# Designing a minibinder for an SCP2 domain-containing protein

The target is an SCP2 domain-containing protein from Chloroflexota.

Target sequence: MAVFKDSQQFYDTVGELMQRAKTDPAIGPKIAKSGVIIQFKYTDPEAMTTVNAKAKPTQPGAFVDVVNGPTDLKPDIQMTMQADVAHQFWQGKLNLVEALAKKKIILKGNQLKVLGLLPAVEPLYKKYPELLKEKGMENLISN

Starting binder: SEELEEEMEFLRAAEPQLVKNMAEFAENPSDDDPEEVREYFAERIEALREEIREQEEKLRAARQ

Modelled complex:
Amino acid sequence: MAVFKDSQQFYDTVGELMQRAKTDPAIGPKIAKSGVIIQFKYTDPEAMTTVNAKAKPTQPGAFVDVVNGPTDLKPDIQMTMQADVAHQFWQGKLNLVEALAKKKIILKGNQLKVLGLLPAVEPLYKKYPELLKEKGMENLISN
Amino acid sequence: SEELEEEMEFLRAAEPQLVKNMAEFAENPSDDDPEEVREYFAERIEALREEIREQEEKLRAARQ
């Protein structure tokens, strides 16, 4: 059973989490150091988020740029997964190595760079359930 | 070489994450094909260690 009813709901939750991360001083600077463009392609529903740590950010207070939706940016790293997989990941419930091995996540590009970024995004595992509660979607926090 | 040093920082951070992921998997293995995950991990840790050695050589060469 799909977690998200449509792409807009996905952008309002997982997509919004990424927008909040770009201005978070505990997270954003560490992602900016990666120096890459990471694109997340999602299915069921279809969605796309692109994080640009390669160029100087273009928005006030941002350490990186985040684009929810289509973009002409060419990613250095592309990760493809069902939206439900991203939902599990941001709750801290997904073993990334297992997901890659079982092809729940398809990664094109430097896997080692993604693994090295995991400590930087760890605070988001707490923030994502809080965001869901804030939006009245705490029923999604189940398995 | 600032770029090289930043790349080394990410590579060195990757090893404890791989080890953590495998330890977590070992404590609660999937009931499908756990050997597939173990083989994938073995390949990733070996590739990581080789990449670290290669980047350390590049960094030493750049400092000369």

Every structure and binding effect described here is a computer prediction, not a measurement.

## Binder position 10 and the middle of helix 2

Q: The first variant changes F to L at position 10, in helix 1, and Y to K at position 40, in helix 2. F10 rests on target K33, S34, G116 and L117, while Y40 covers target V97, L100 and A101 and hydrogen-bonds to Q111. Is the pair affinity-enhancing, affinity-reducing or affinity-neutral?

A: Strongly affinity-reducing, by prediction. No reliable bound arrangement emerges, and the starting design stays. Losing both aromatic rings may remove too much packing, though their effects can't be separated here.

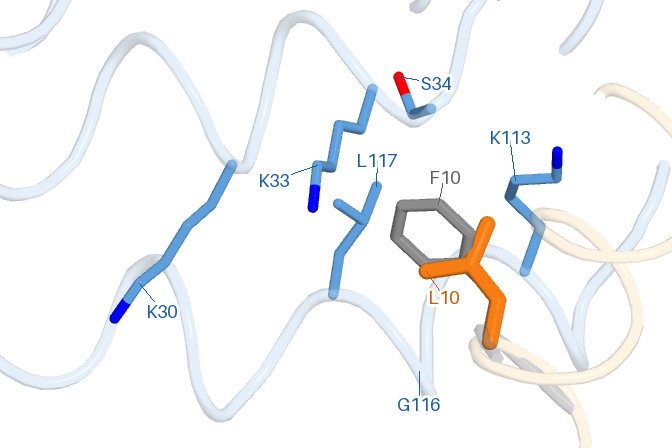
F to L at position 10, overlaid on the earlier pose, with the old side chain gray, the new one orange and target K30, K33, S34, K113, G116 and L117 blue. Throughout, dashed lines are the polar contacts of just the one model drawn; only those that persist from model to model count as bonds in the text.

Q: With only Y to K at position 40, replacing the ring that lies on target V97, L100 and A101, would the binder hold on more firmly?

A: No, it is predicted to hold less firmly, and its placement is uncertain. A flexible, charged lysine probably can't cover that nonpolar patch by itself.

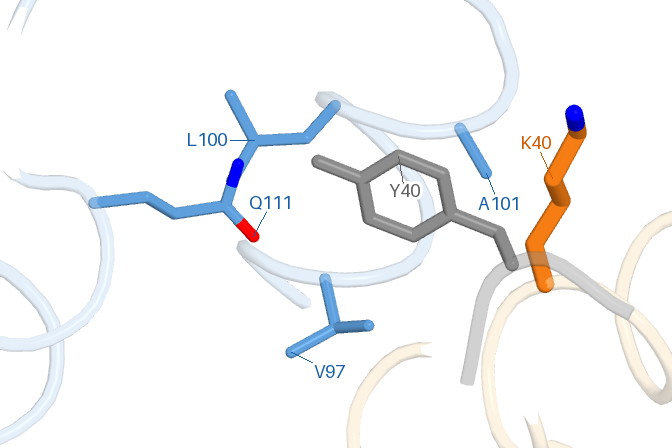
Y to K at position 40, beside target V97, L100, A101 and Q111.

Q: Now Y to K at position 40 removes the same ring, together with I to F at position 45, a helix 2 site with no lasting target contact. Does binding go up, go down or stay flat?

A: Up, in the prediction, making this the best design so far. K40 only grazes target A101, and F45 grazes V97. Binder Q17, F41 and R44 gain contacts with target L115, E98 and V97 respectively, while binder V37 and L48 lose theirs with E98 and L112. Since lysine alone hurts, F45 makes the difference in this pairing, perhaps by changing how the helices sit.

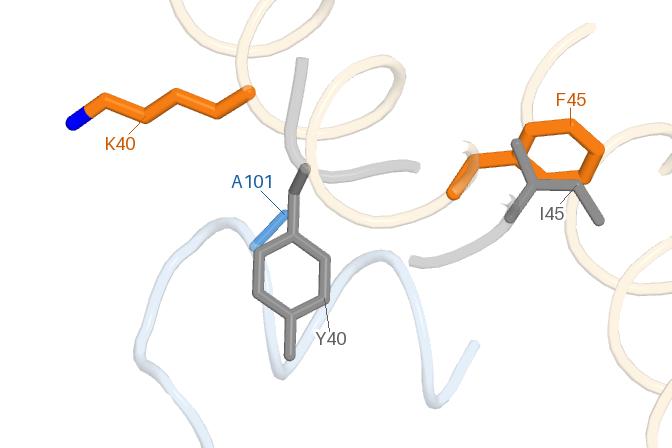
Y to K at position 40 and I to F at position 45, near target A101, with the old binder overlaid on the new pose.

Q: This variant adds F to L at position 10 and F to Y at position 25, late in helix 1. F10 now touches target K33, S34, K113, G116 and L117, and F25 touches target E98. Which binds more tightly, the variant or the best design so far?

A: The best design so far, by a wide predicted margin. The variant can't be placed with confidence, so no contacts reveal which mutation is responsible.

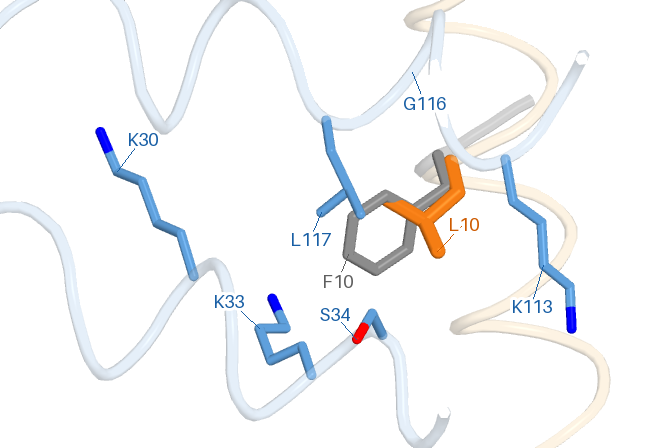
F to L at position 10, among target K33, S34, K113, G116 and L117.

Q: In helix 2, R44 now does Y40's former job, lying on target V97, L100 and A101 and hydrogen-bonding to Q111. Would you keep or drop R to V at position 44?

A: Keep it; predicted binding improves, and this becomes the best design so far. V44 lightly brushes target Q111, L112 and L115. Binder K40 settles onto target V97 and A101, and binder V37 regains E98. In exchange, binder A13 leaves target G116, and binder N21 loses its hydrogen bonds to the backbone of L96 and V97. The small valine may make room for K40 while removing a neighbouring positive charge.

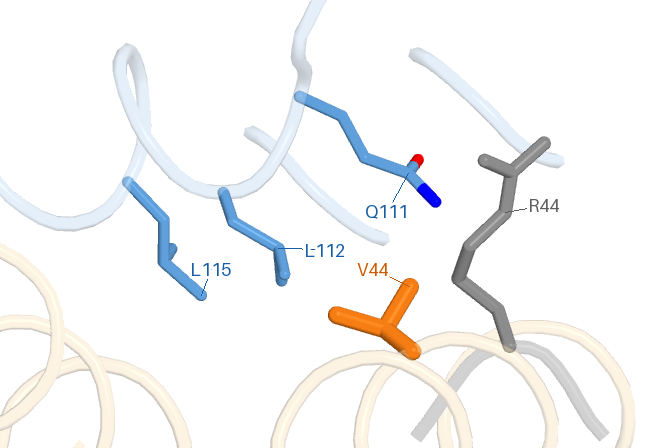
R to V at position 44, near target Q111, L112 and L115, with the old binder overlaid on the new pose.

Q: Binder F10 still sits against target K33, S34, K113, G116 and L117. What's the binding outcome of F to L at position 10 on its own?

A: A predicted improvement, carried forward as the best design so far. L10 keeps all those partners except K33, and binder E7 now leans on target K113. Leucine may fit this spot more comfortably. The earlier variants containing it had other mutations and lacked V44, so its value seems to depend on context.

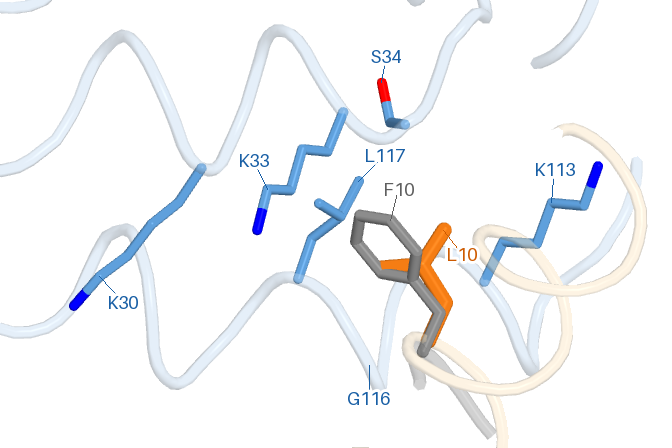
F to L at position 10, with target K33, S34, K113, G116 and L117.

## In and around the connecting loop

Q: Take E to D at position 24 with P to L at position 29. E24, in helix 1, skims target N95, and P29, in the loop, has no stable target contact. Does the pair enhance affinity, reduce it or leave it alone?

A: It sharply reduces predicted affinity, leaving no trustworthy pose. Aspartate suits helices less well than glutamate, and proline restrains loops, so either mutation could disturb the binder's shape.

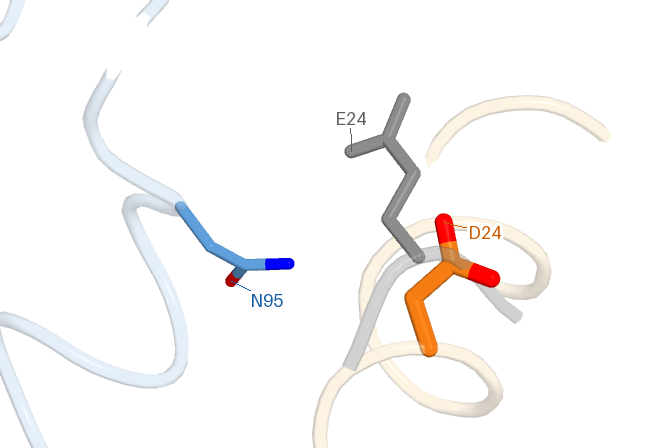
E to D at position 24, beside target N95.

Q: Early in helix 2, V37 rests against target E98. With V to D at position 37, would the binder grip more firmly?

A: No, less firmly, according to the model. D37 forms a salt bridge with target K102, binder L18 reaches L115, and binder N21 trades a hydrogen bond to N95 for bonds to the backbone of L96 and V97. However, binder E7 and K40 lose target K113 and V97. Placing a negative charge near target E98 may cost more than the bridge returns.

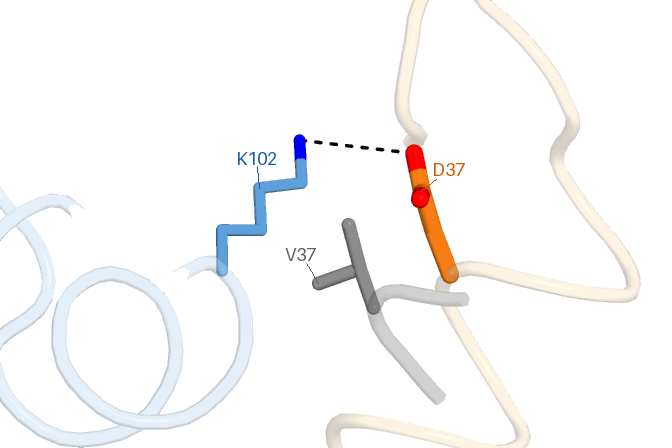
V to D at position 37, near target K102, with the old binder overlaid on the new pose.

Q: Binder F25 lies against target E98. Up, down or flat: how does F to Y at position 25 affect binding?

A: Flat, as computed, so F25 stays. Tyrosine keeps the E98 contact, while binder E36 reaches target A101 and binder K40 hydrogen-bonds to Q111. The ring appears to do the work, with little net gain from the hydroxyl.

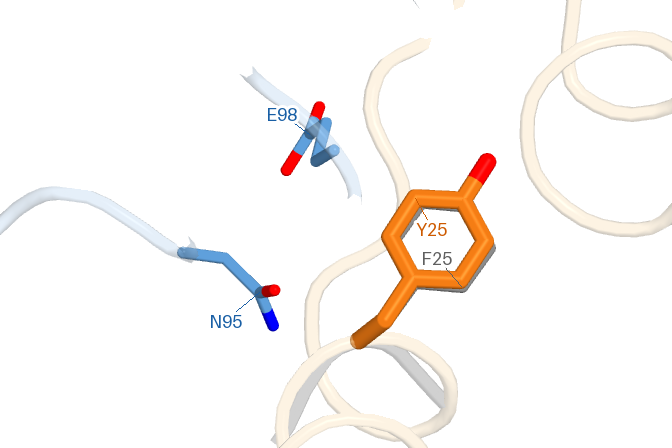
F to Y at position 25, beside target N95 and E98.

Q: P to L at position 29 now comes alone, at a loop site with no regular target partner. Which binds more tightly, this variant or the best design so far?

A: The best design so far is predicted to bind far more tightly, and the variant finds no convincing pose. Proline may shape the loop so that binder S30 and D32 can meet target K102. This mutation could also account for the earlier loss alongside D24.

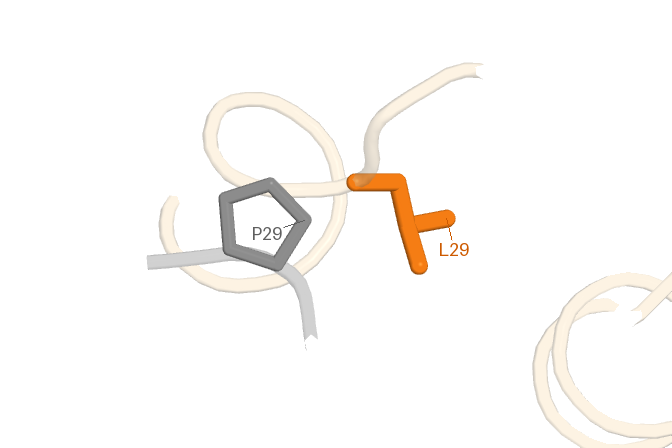
P to L at position 29, overlaid on the earlier pose, with no target residue close enough to draw.

## The helix surfaces facing target L115, V97 and E98

Q: Binder A14 touches target L115, and binder K40 lies across target V97 and A101. Would you keep or drop A to I at position 14 combined with K to V at position 40?

A: Drop it; predicted binding suffers badly, and the bound arrangement becomes uncertain. Isoleucine may crowd L115, or valine may lack lysine's reach, but this variant can't distinguish the two.

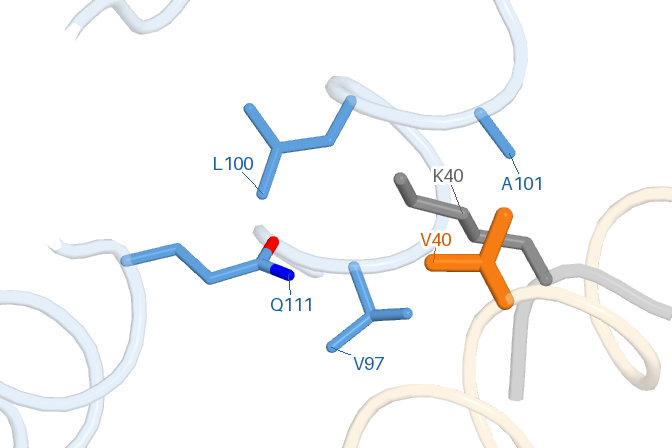
K to V at position 40, facing target V97, L100, A101 and Q111.

Q: Midway along helix 1, Q17 nestles against target L115, L118 and P119. What happens to binding with Q to H at position 17?

A: A large predicted reduction. H17 keeps L118 and P119 and reaches target E122, but gives up L115. Binder E7, L10 and A14 also lose target K113, L117 and L115 respectively, suggesting that the rigid ring nudges the helix out of place.

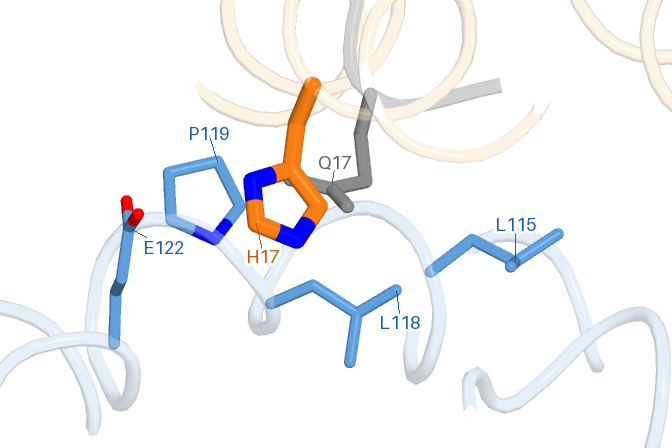
Q to H at position 17, among target L115, L118, P119 and E122.

Q: F to L at position 25 replaces the binder ring resting on target E98. Is it affinity-enhancing, affinity-reducing or affinity-neutral?

A: Strongly affinity-reducing, in the model. Leucine still touches E98, and binder K40 gains a hydrogen bond to target Q111, but binder N21 loses one to N95. Since tyrosine is tolerated, a flat aromatic surface seems to matter more here than being nonpolar.

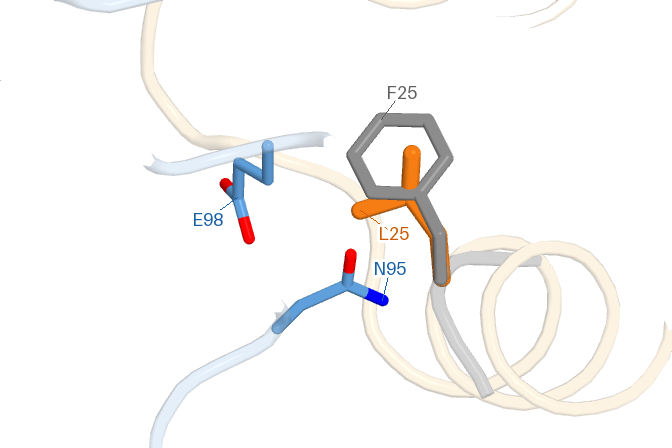
F to L at position 25, beside target N95 and E98.

Q: Return to the binder glutamine against target L115, L118 and P119. Would Q to M at position 17 give a firmer hold?

A: No, the expected hold is much weaker. Methionine keeps L118 and P119 but, like histidine, misses L115. Binder E7 loses target K113, and binder N21 loses a hydrogen bond to N95. Even among nonpolar neighbours, glutamine's shape or polar tip apparently fits better.

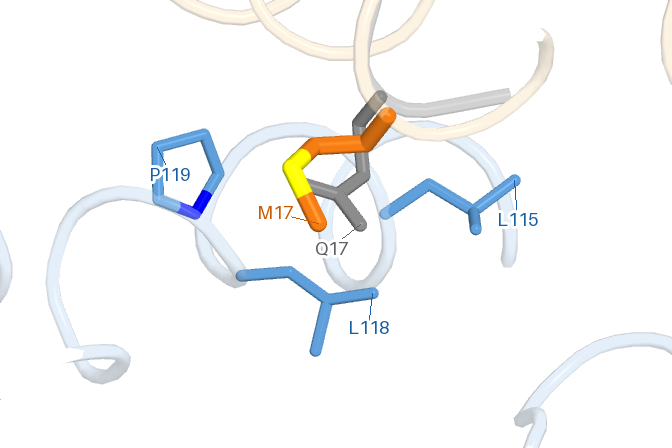
Q to M at position 17, facing target L115, L118 and P119.

## The edges of the interface

Q: In helix 1, E9 forms a salt bridge with target K33. Does E to Q at position 9 send binding up, send it down or leave it flat?

A: Flat, by prediction, and E9 is retained. The neutral glutamine has no persistent target contact. The bridge is probably worth little, as is common for charge pairs exposed to water.

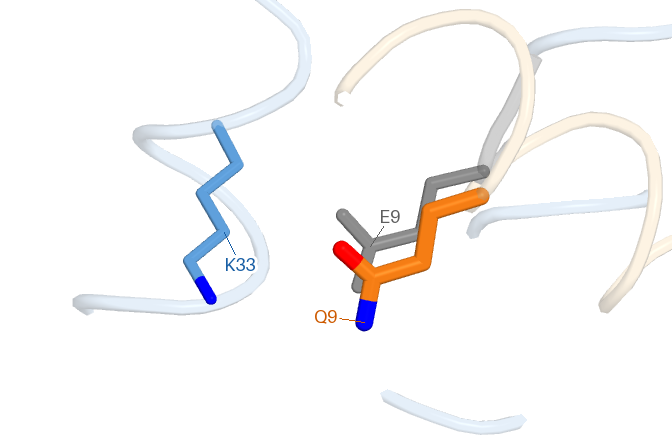
E to Q at position 9, near target K33.

Q: V to L at position 37 enlarges a binder side chain that meets target E98. Which is the tighter binder, this variant or the best design so far?

A: The best design so far, and the computed gap is large. L37 still meets E98, and binder D32 gains packing against target K102, but binder F25 and K40 lose E98 and V97. The extra bulk may prop those neighbours away from the target.

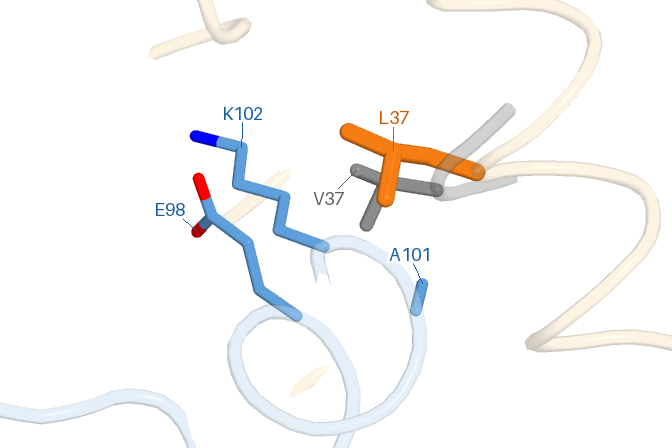
V to L at position 37, beside target E98, A101 and K102.

Q: E39, in helix 2, makes no sustained contact with the target. Would you keep or drop E to R at position 39?

A: Either way; predicted binding hardly shifts, and the design keeps E39. Arginine finds no target partner either, though binder E7 loses its contact with K113. The charge reversal is probably tolerated because it lies outside the interface.

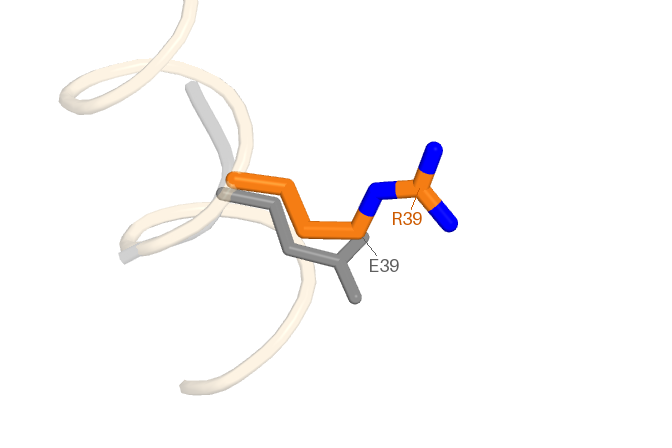
E to R at position 39, with no target residue near enough to show.

Q: Farther along helix 2, L48 leans on target L112. What's the binding outcome of L to V at position 48?

A: A steep reduction in modelled binding. V48 still touches L112, and binder A47 joins it, so the contacts don't explain the result. The shorter valine may fill the space less well or weaken the helix.

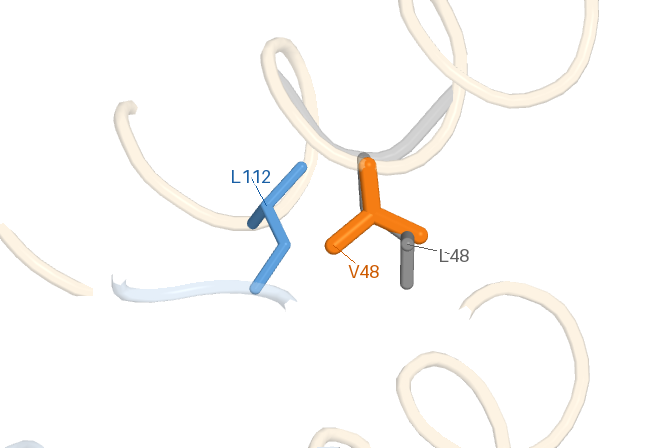
L to V at position 48, against target L112.

Q: In helix 1, E3 has no settled target contact and E24 just brushes target N95. Do E to A at position 3 and E to D at position 24 together enhance affinity, reduce it or leave it unchanged?

A: They reduce predicted affinity. A3 remains without a partner and D24 still brushes N95. Elsewhere, binder K20 loses its salt bridge with target E122, binder N21 a hydrogen bond to N95, and binder E7 its contact with K113. Helix 1 may shift, but neither mutation is tested alone.

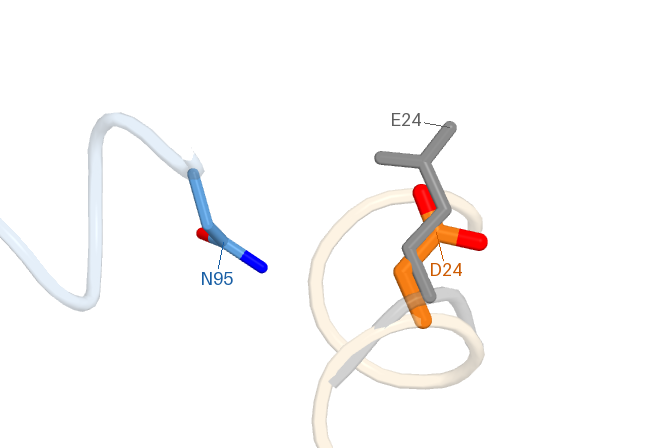
E to D at position 24, next to target N95.

## What this target wants from a binder

The best design overall: SEELEEEMELLRAAEPQLVKNMAEFAENPSDDDPEEVREKFAEVFEALREEIREQEEKLRAARQ

It carries F to L at position 10, Y to K at position 40, R to V at position 44 and I to F at position 45. Its predicted binding is far better than the starting design's, and its interface is modelled with confidence.

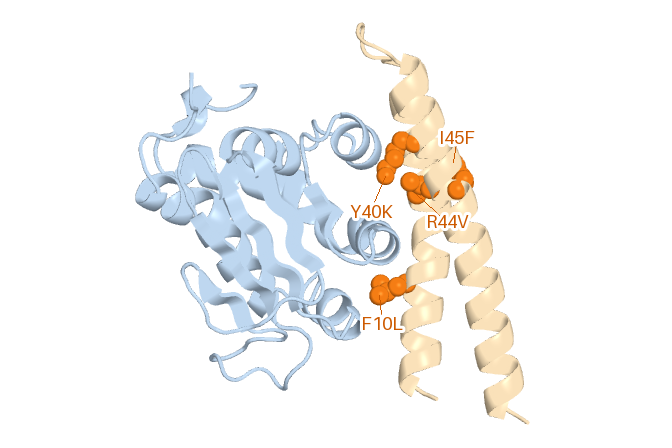
The whole final complex, with the target pale blue, the binder pale orange and side chains that differ from the start as orange spheres.

Along binder helix 1, the predictions favor leucine at position 10, against target S34, K113, G116 and L117, at least once the helix 2 mutations are present. They prefer glutamine to histidine or methionine at position 17, against target L115, L118 and P119, and an aromatic ring at position 25, against E98. Binder L11 and the small A14 add packing on target L112 and L115, while binder N21 hydrogen-bonds to N95, though none of these is varied alone.

Along helix 2, they favor a compact valine at position 37 beside target E98, valine over arginine at position 44, and leucine at position 48 against L112. Lysine at position 40 covers target V97 and A101, but appears in improved designs only alongside phenylalanine at position 45. In the loop, they favor proline at position 29, probably to position binder S30 and D32 at target K102.

The predictions argue against aspartate or leucine at binder position 37, removing the ring at 25, leucine at 29 and valine at 48. The charge changes tried at positions 9 and 39 make little difference. Overall, modelled binding to this target seems to depend more on side chains of the right size and shape than on extra salt bridges.